# A nanobody against a *Rhodovulum* periplasmic heavy metal sensor

Let us begin with the surface our nanobody covered. It belonged to a periplasmic heavy metal sensor from *Rhodovulum* sp., and it was almost entirely helical, with alanines and leucines lying among charged side chains.

Here was the target: MPGDYGPYSRAMSESDREALRAAYRAEAPRLRENRAAVRQGFRELQDALRADPYDHARVVAVVEAQQTRVQDHAALMRGLMLDRVAAMSPEERAAFADRLERVVRRGPPRERDRDREGQGARP

And here was the starting nanobody: QVQLQESGGGLVQAGGSLRLSCAASGSTSSISRVGWYRQAPGKQRELVAVIRGDYTLYADSVKGRFTISRDNAKNTVYLQMDSLRPEDTAVYYCNAKVFNSKNTEYWGQGTQVTVSS

Every structure and effect on binding that follows was computed, and none was measured. Residues are numbered sequentially along each chain, without an antibody numbering scheme.

At the start, all three binding loops reached the target. In CDR1, the binder's R33 formed a salt bridge with target D83. In CDR2, R52 paired with target E27, while Y55 lay over target A22, A23 and A26. CDR3 met target Q71, D72 and L76. The framework joined in too: L47 rested on target A86 and A87, and D60 shared a backbone hydrogen bond with that same A87. A script then chose the edits, applying each round to the running best.

## Round 1: F99L

Swapped into the starting design, F99L left predicted binding about the same. The CDR3 phenylalanine had leaned on target L76, and leucine did likewise, while the binder's L57 picked up a contact with target R84. Either hydrophobic side chain apparently served here. The running best kept F99.

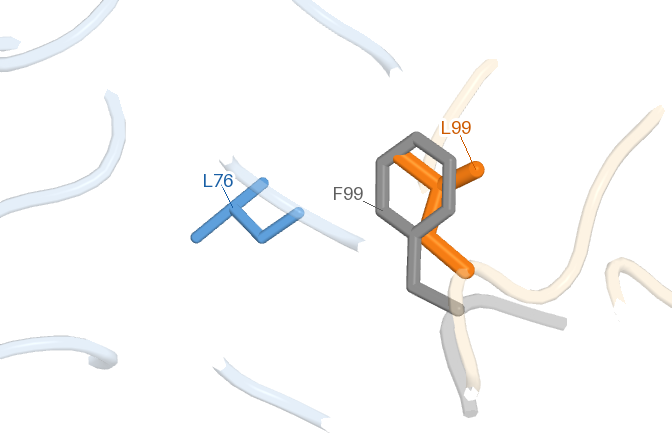
F99L beside target L76, with the old side chain in gray, the new one in orange and the target in blue. In every panel, a dashed line is a polar contact in that particular model; the description keeps to bonds found in a majority of the models.

## Round 2: L57I

The L57I mutant was expected to bind much as the running best did. This CDR2 leucine had touched target D83 and A87, whereas isoleucine, equal in size but branched nearer the backbone, kept only D83. Losing the alanine contact seemed to cost little, but the edit was not adopted.

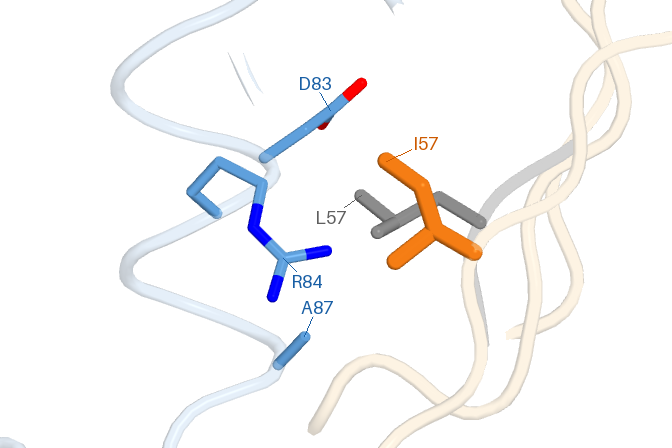
L57I with target D83, R84 and A87.

## Round 3: R33K

Carrying R33K, the modelled complex appeared far less stable than the running best. The arginine had both lain against target D83 and formed a salt bridge with it; with lysine, the binder could not be placed reliably. Both residues are positive, so charge alone was evidently insufficient. Arginine's longer reach and flat, hydrogen-bonding guanidinium group may have mattered. R33 stayed.

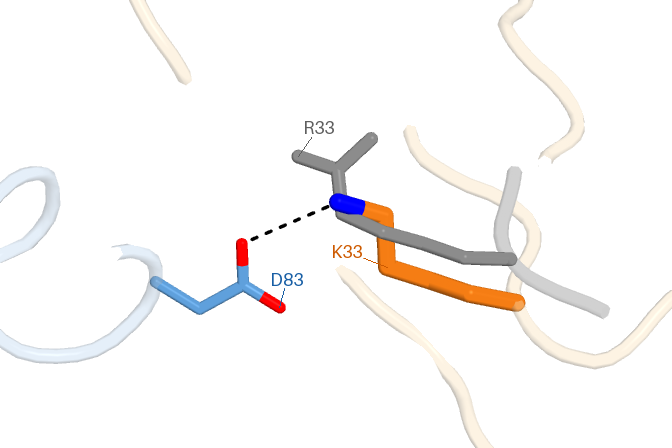
R33K with target D83.

## Round 4: V50Y

One edit was made in CDR2, V50Y, and the computed outcome was a steep decline in binding. Valine had only grazed target D83, and the tyrosine variant had no dependable binding geometry. Perhaps a large ring could not fit so near the aspartate that the binder's R33 engaged. Valine was retained.

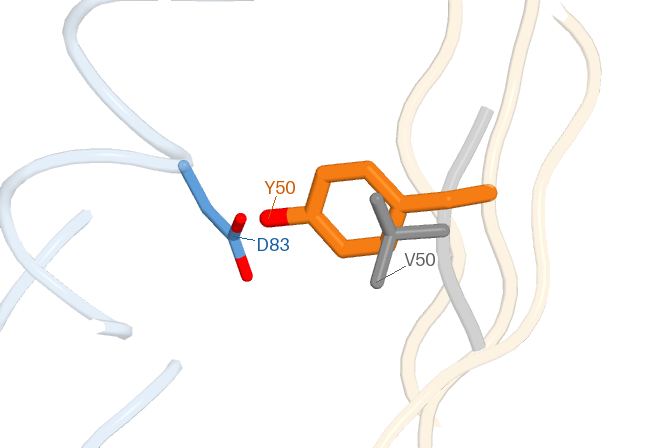
V50Y with target D83.

## Round 5: L57N, A59S and F99V

Introduced together, L57N, A59S and F99V severely impaired predicted binding. In CDR2, L57 had contacted target D83 and A87, and A59 had brushed that alanine; in CDR3, F99 had covered target L76. No trustworthy pose remained. Removing hydrophobic surface from two loops was a plausible cause, though no single edit could be blamed. All were discarded.

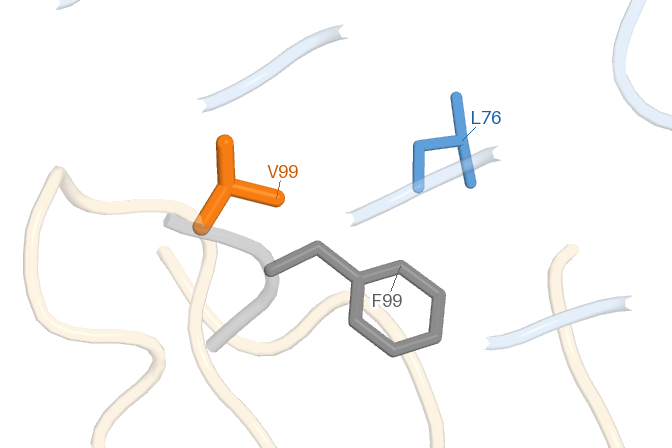
F99V near target L76, with the variant laid onto the earlier design's pose.

## Round 6: S29F

The S29F mutant was predicted to bind more avidly than the running best. Yet neither serine nor phenylalanine at this CDR1 position made steady contact with the target. The gains came elsewhere: the binder's F99 added a backbone hydrogen bond to target R30 and packing against target D83. The new ring may have influenced how the loops sat, but its own contacts offered no explanation. S29F was carried forward.

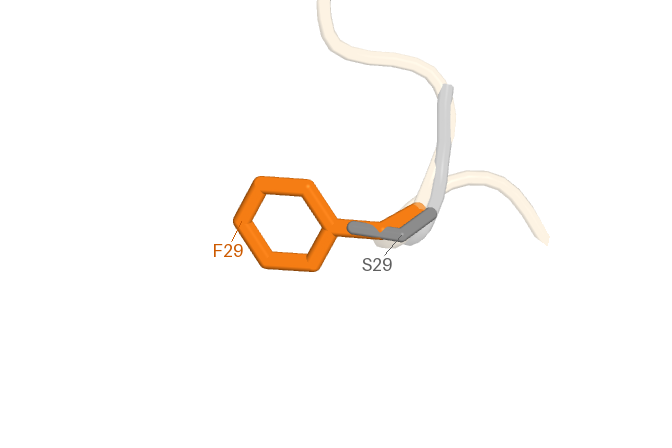
S29F, with the old binder laid onto the new pose and no target residue close enough to draw.

## Round 7: R33Y

With R33Y, the computed complex looked much less stable than the running best. Tyrosine could offer a flat surface and a hydroxyl, but no positive charge to replace the salt bridge with target D83, and the binder's placement became uncertain. Together with lysine, this suggested a need for arginine's shape as well as its charge. R33 remained.

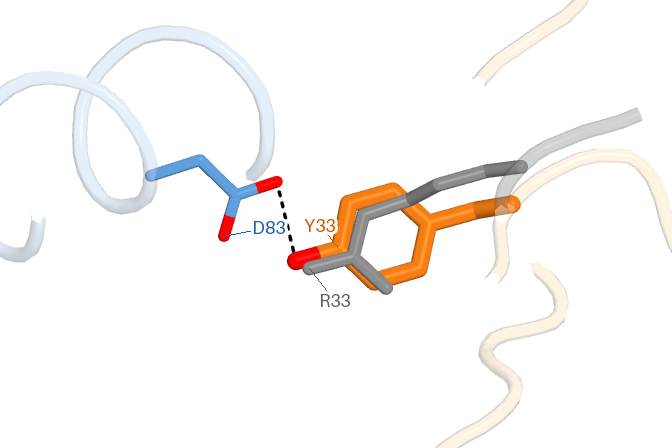
R33Y with target D83.

## Round 8: V98R, S101A and N103G

CDR3 received V98R, S101A and N103G, and the predicted outcome for binding was an improvement. V98 had scarcely reached target R30; R98 made a backbone hydrogen bond to it, although this brought two positive charges close. A101 gave up serine's side-chain hydrogen bond to target D72 but packed against that residue, keeping the backbone bond to it and the contact with target Q71. Position 103 had no lasting contact before or after.

The binder's F99 also gained a backbone-to-backbone hydrogen bond with target L76. The loop may have seated better, though the credit could not be divided. All three edits entered the running best.

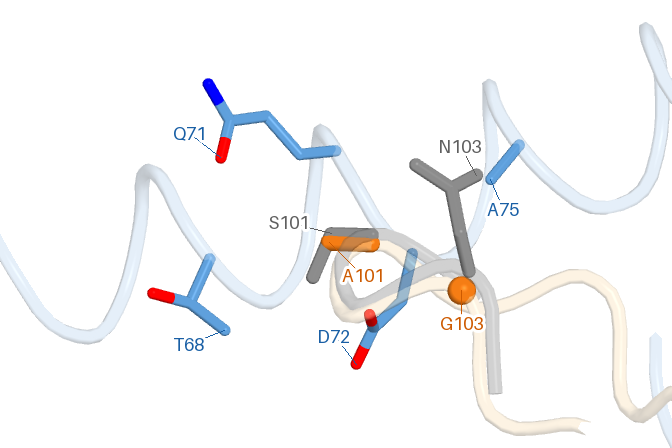
S101A and N103G with target T68, Q71, D72 and A75.

## Round 9: R52N, R98V and F99W

Swapped into the running best, R52N, R98V and F99W boosted predicted binding. At binder position 52, the salt bridge to target E27 became a hydrogen bond, and the shorter asparagine nestled against target A26. Returning to V98 kept the backbone bond to target R30 without the neighbouring positive charge, so that bond did not require arginine.

W99 preserved the backbone bonds to target R30 and L76 and lay against target L76 and G79, where glycine's lack of a side chain plausibly left room for a broad ring. It lost target L80 and D83, and the binder's Y55 lost target A26. A better design, then, could shed contacts. The edits were kept together, their separate contributions unknown.

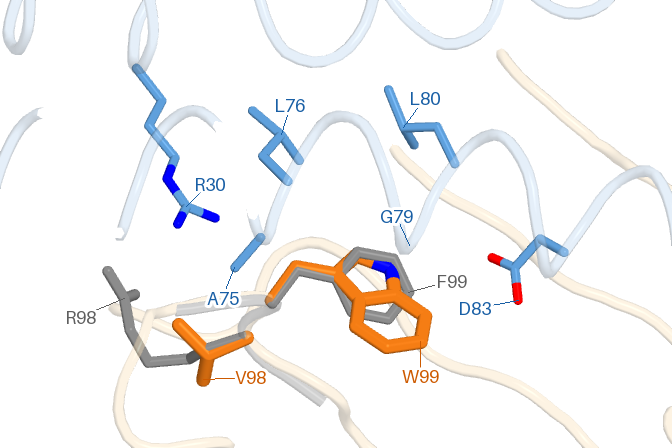
F99W and R98V with target R30, A75, L76, G79, L80 and D83.

## Round 10: N52K

The N52K mutant was expected to bind far less avidly than the running best. Asparagine had engaged target A26 and E27, while lysine yielded no credible pose. You might expect lysine to suit a glutamate, and arginine had paired with this one earlier, so neither charge nor length alone explained the result. N52 was kept.

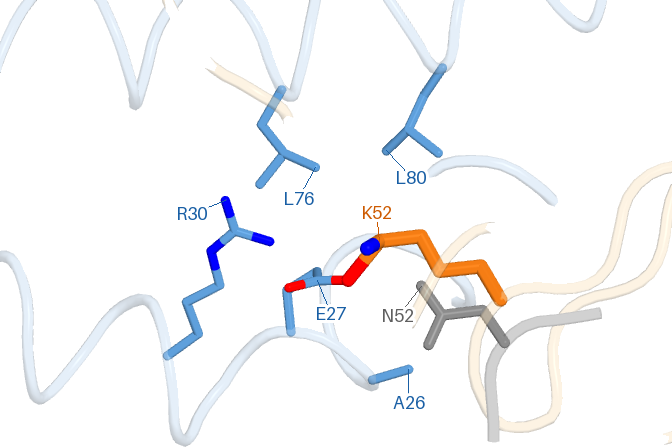
N52K with target A26, E27, R30, L76 and L80.

## Round 11: V50D, L57F and Y58M

Carrying V50D, L57F and Y58M, the modelled complex appeared far less stable. In CDR2, V50 had skimmed target D83, L57 had fitted against target D83, R84 and A87, and Y58 had just reached that alanine. The variant could not be positioned with confidence. Repulsion between aspartates or crowding by phenylalanine might have been responsible. The set was dropped.

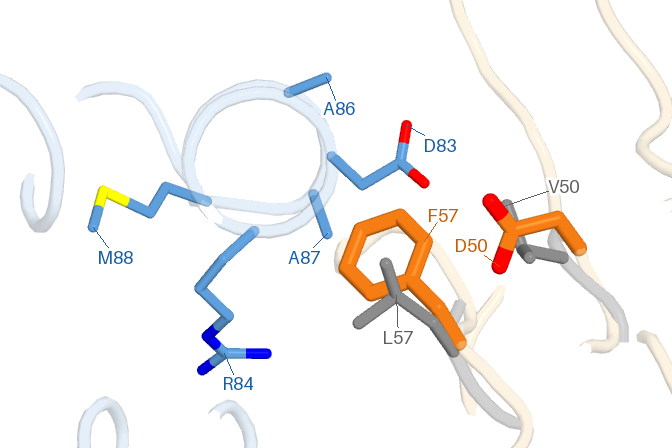
L57F and V50D laid onto the earlier design's pose, with target D83, R84, A86, A87 and M88.

## Round 12: Y55P, L57F and Y58F

CDR2 took the edits Y55P, L57F and Y58F, and computed binding declined sharply. Y55 had covered target A22 and A23, small side chains that let a ring approach the helix. Proline removed that ring and constrained the backbone, while L57F added bulk near target D83, R84 and A87, and Y58F removed a peripheral hydroxyl. Without a reliable new structure, the cause stayed open. None was kept.

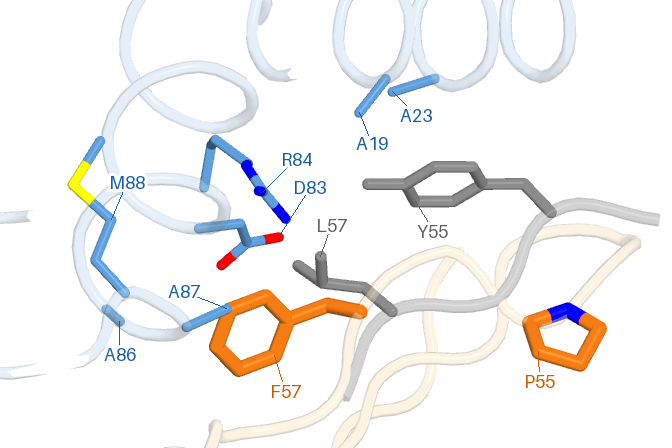
L57F and Y55P laid onto the earlier design's pose, with target residues including A19, A23, D83, R84 and A87.

## Round 13: R33E, Y58E and A101N

Placed in the running best, R33E, Y58E and A101N greatly weakened predicted binding, and no convincing arrangement emerged. R33E turned the partner of target D83 into a like charge, a likely liability given the earlier edits there. But Y58E also put a charge near target A87, and A101N enlarged a residue beside target Q71 and D72. The running best stood.

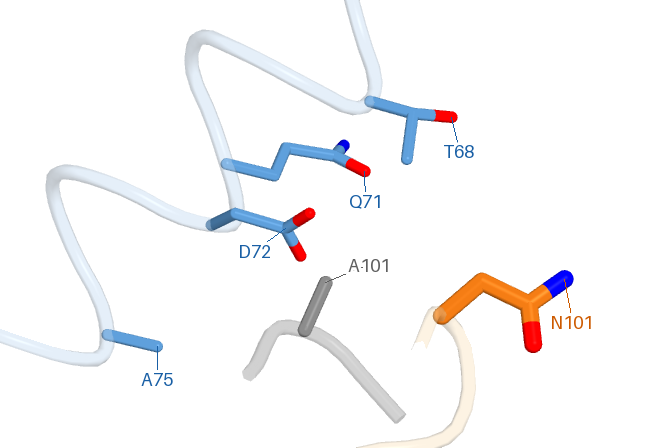
A101N laid onto the earlier design's pose, with target T68, Q71, D72 and A75.

## Round 14: R33S, L57P and A101Y

The mutant with R33S, L57P and A101Y was predicted to bind much less avidly, and its pose was unresolved. Serine could not form the salt bridge to target D83, proline might have distorted CDR2 where leucine had packed, and tyrosine might have crowded target Q71 and D72. Any of these could have contributed, and all were set aside.

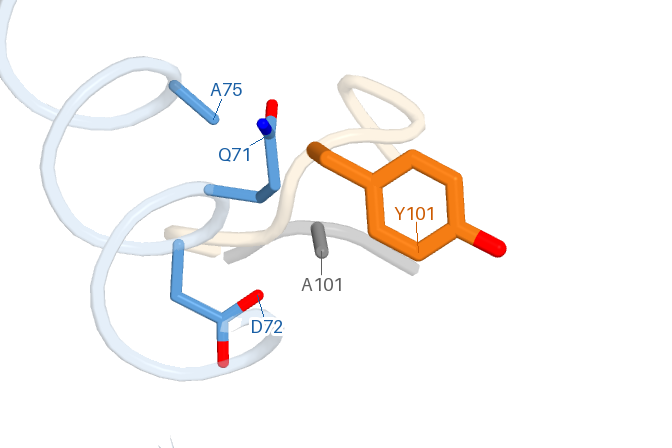
A101Y with target Q71, D72 and A75.

## Round 15: Y55P, W99F and N100E

Bearing Y55P, W99F and N100E, the computed complex seemed far less stable, with no well-defined pose. Phenylalanine had already served against target L76, making it the weaker suspect. Proline again removed the ring over target A22 and A23. In CDR3, N100 had lightly touched target R30, D72 and A75, so glutamate faced both kinds of charge. The edits were not retained.

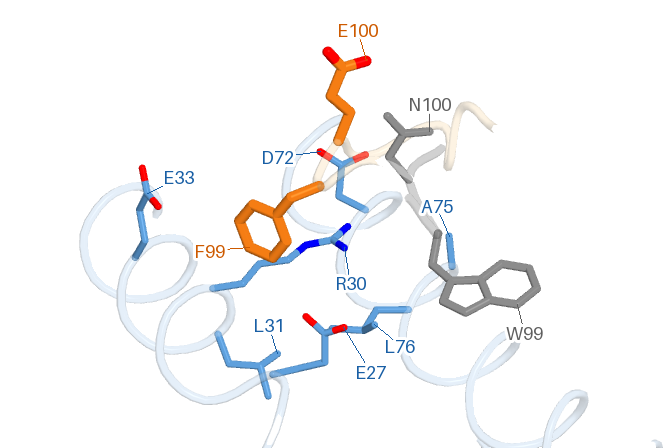
W99F and N100E laid onto the earlier design's pose, with target residues including R30, D72, A75 and L76.

## Round 16: L57V, Y58F and N100M

The binder received L57V, Y58F and N100M, and the predicted outcome was a large decline in binding. Valine shortened the side chain that had met target D83, R84 and A87, while the other two positions had made only glancing contacts. The variant could not be placed reliably, and the old contacts did not explain so large a loss. The running best was unchanged.

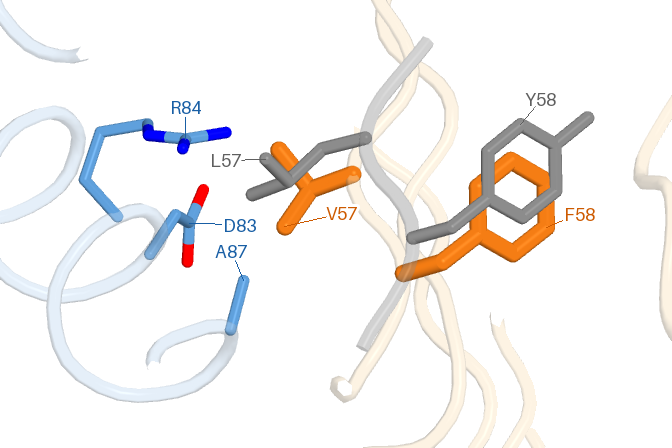
L57V and Y58F with target D83, R84 and A87.

## The resulting design and the target's preferences

The overall best came from round 9. It carried S29F, R52N, F99W, S101A and N103G and was predicted to bind far better than the start, although confidence in its interface was only moderate.

Here was its sequence: QVQLQESGGGLVQAGGSLRLSCAASGSTFSISRVGWYRQAPGKQRELVAVINGDYTLYADSVKGRFTISRDNAKNTVYLQMDSLRPEDTAVYYCNAKVWNAKGTEYWGQGTQVTVSS

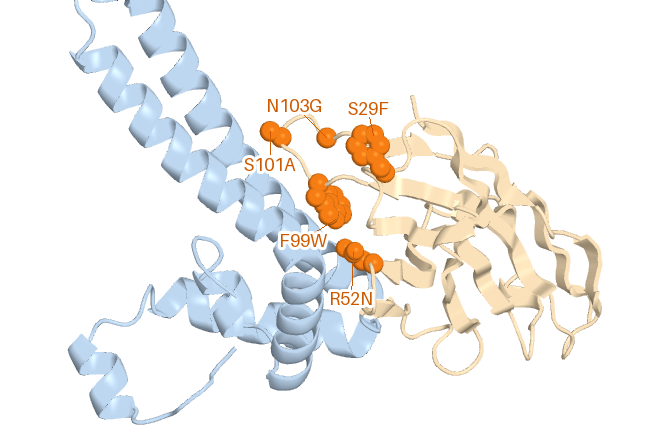
The whole final complex, with the target pale blue, the binder pale orange and the side chains that differ from the start as orange spheres.

So what did this target want? Most clearly, the predictions favored arginine at binder position 33, facing target D83. In CDR2, they favored a design with N52 hydrogen-bonding to target E27, an aromatic Y55 over the target's alanines, and leucine or isoleucine at 57. Framework L47 and D60, never edited, held on around target A86 and A87.

In CDR3, they favored backbone hydrogen bonds from positions 98, 99 and 101 to target R30, L76 and D72, with a sizeable hydrophobic residue at 99 and a small one at 101. N52, W99, A101 and G103 all arrived in combinations; only phenylalanine at 29 helped on its own, apparently indirectly.

The predictions argued against replacing R33, even with lysine, and against tyrosine at 50 or lysine at 52. More tentatively, since these came only alongside other edits, they also disfavored proline in CDR2, new acidic residues at the interface and extra bulk at 101.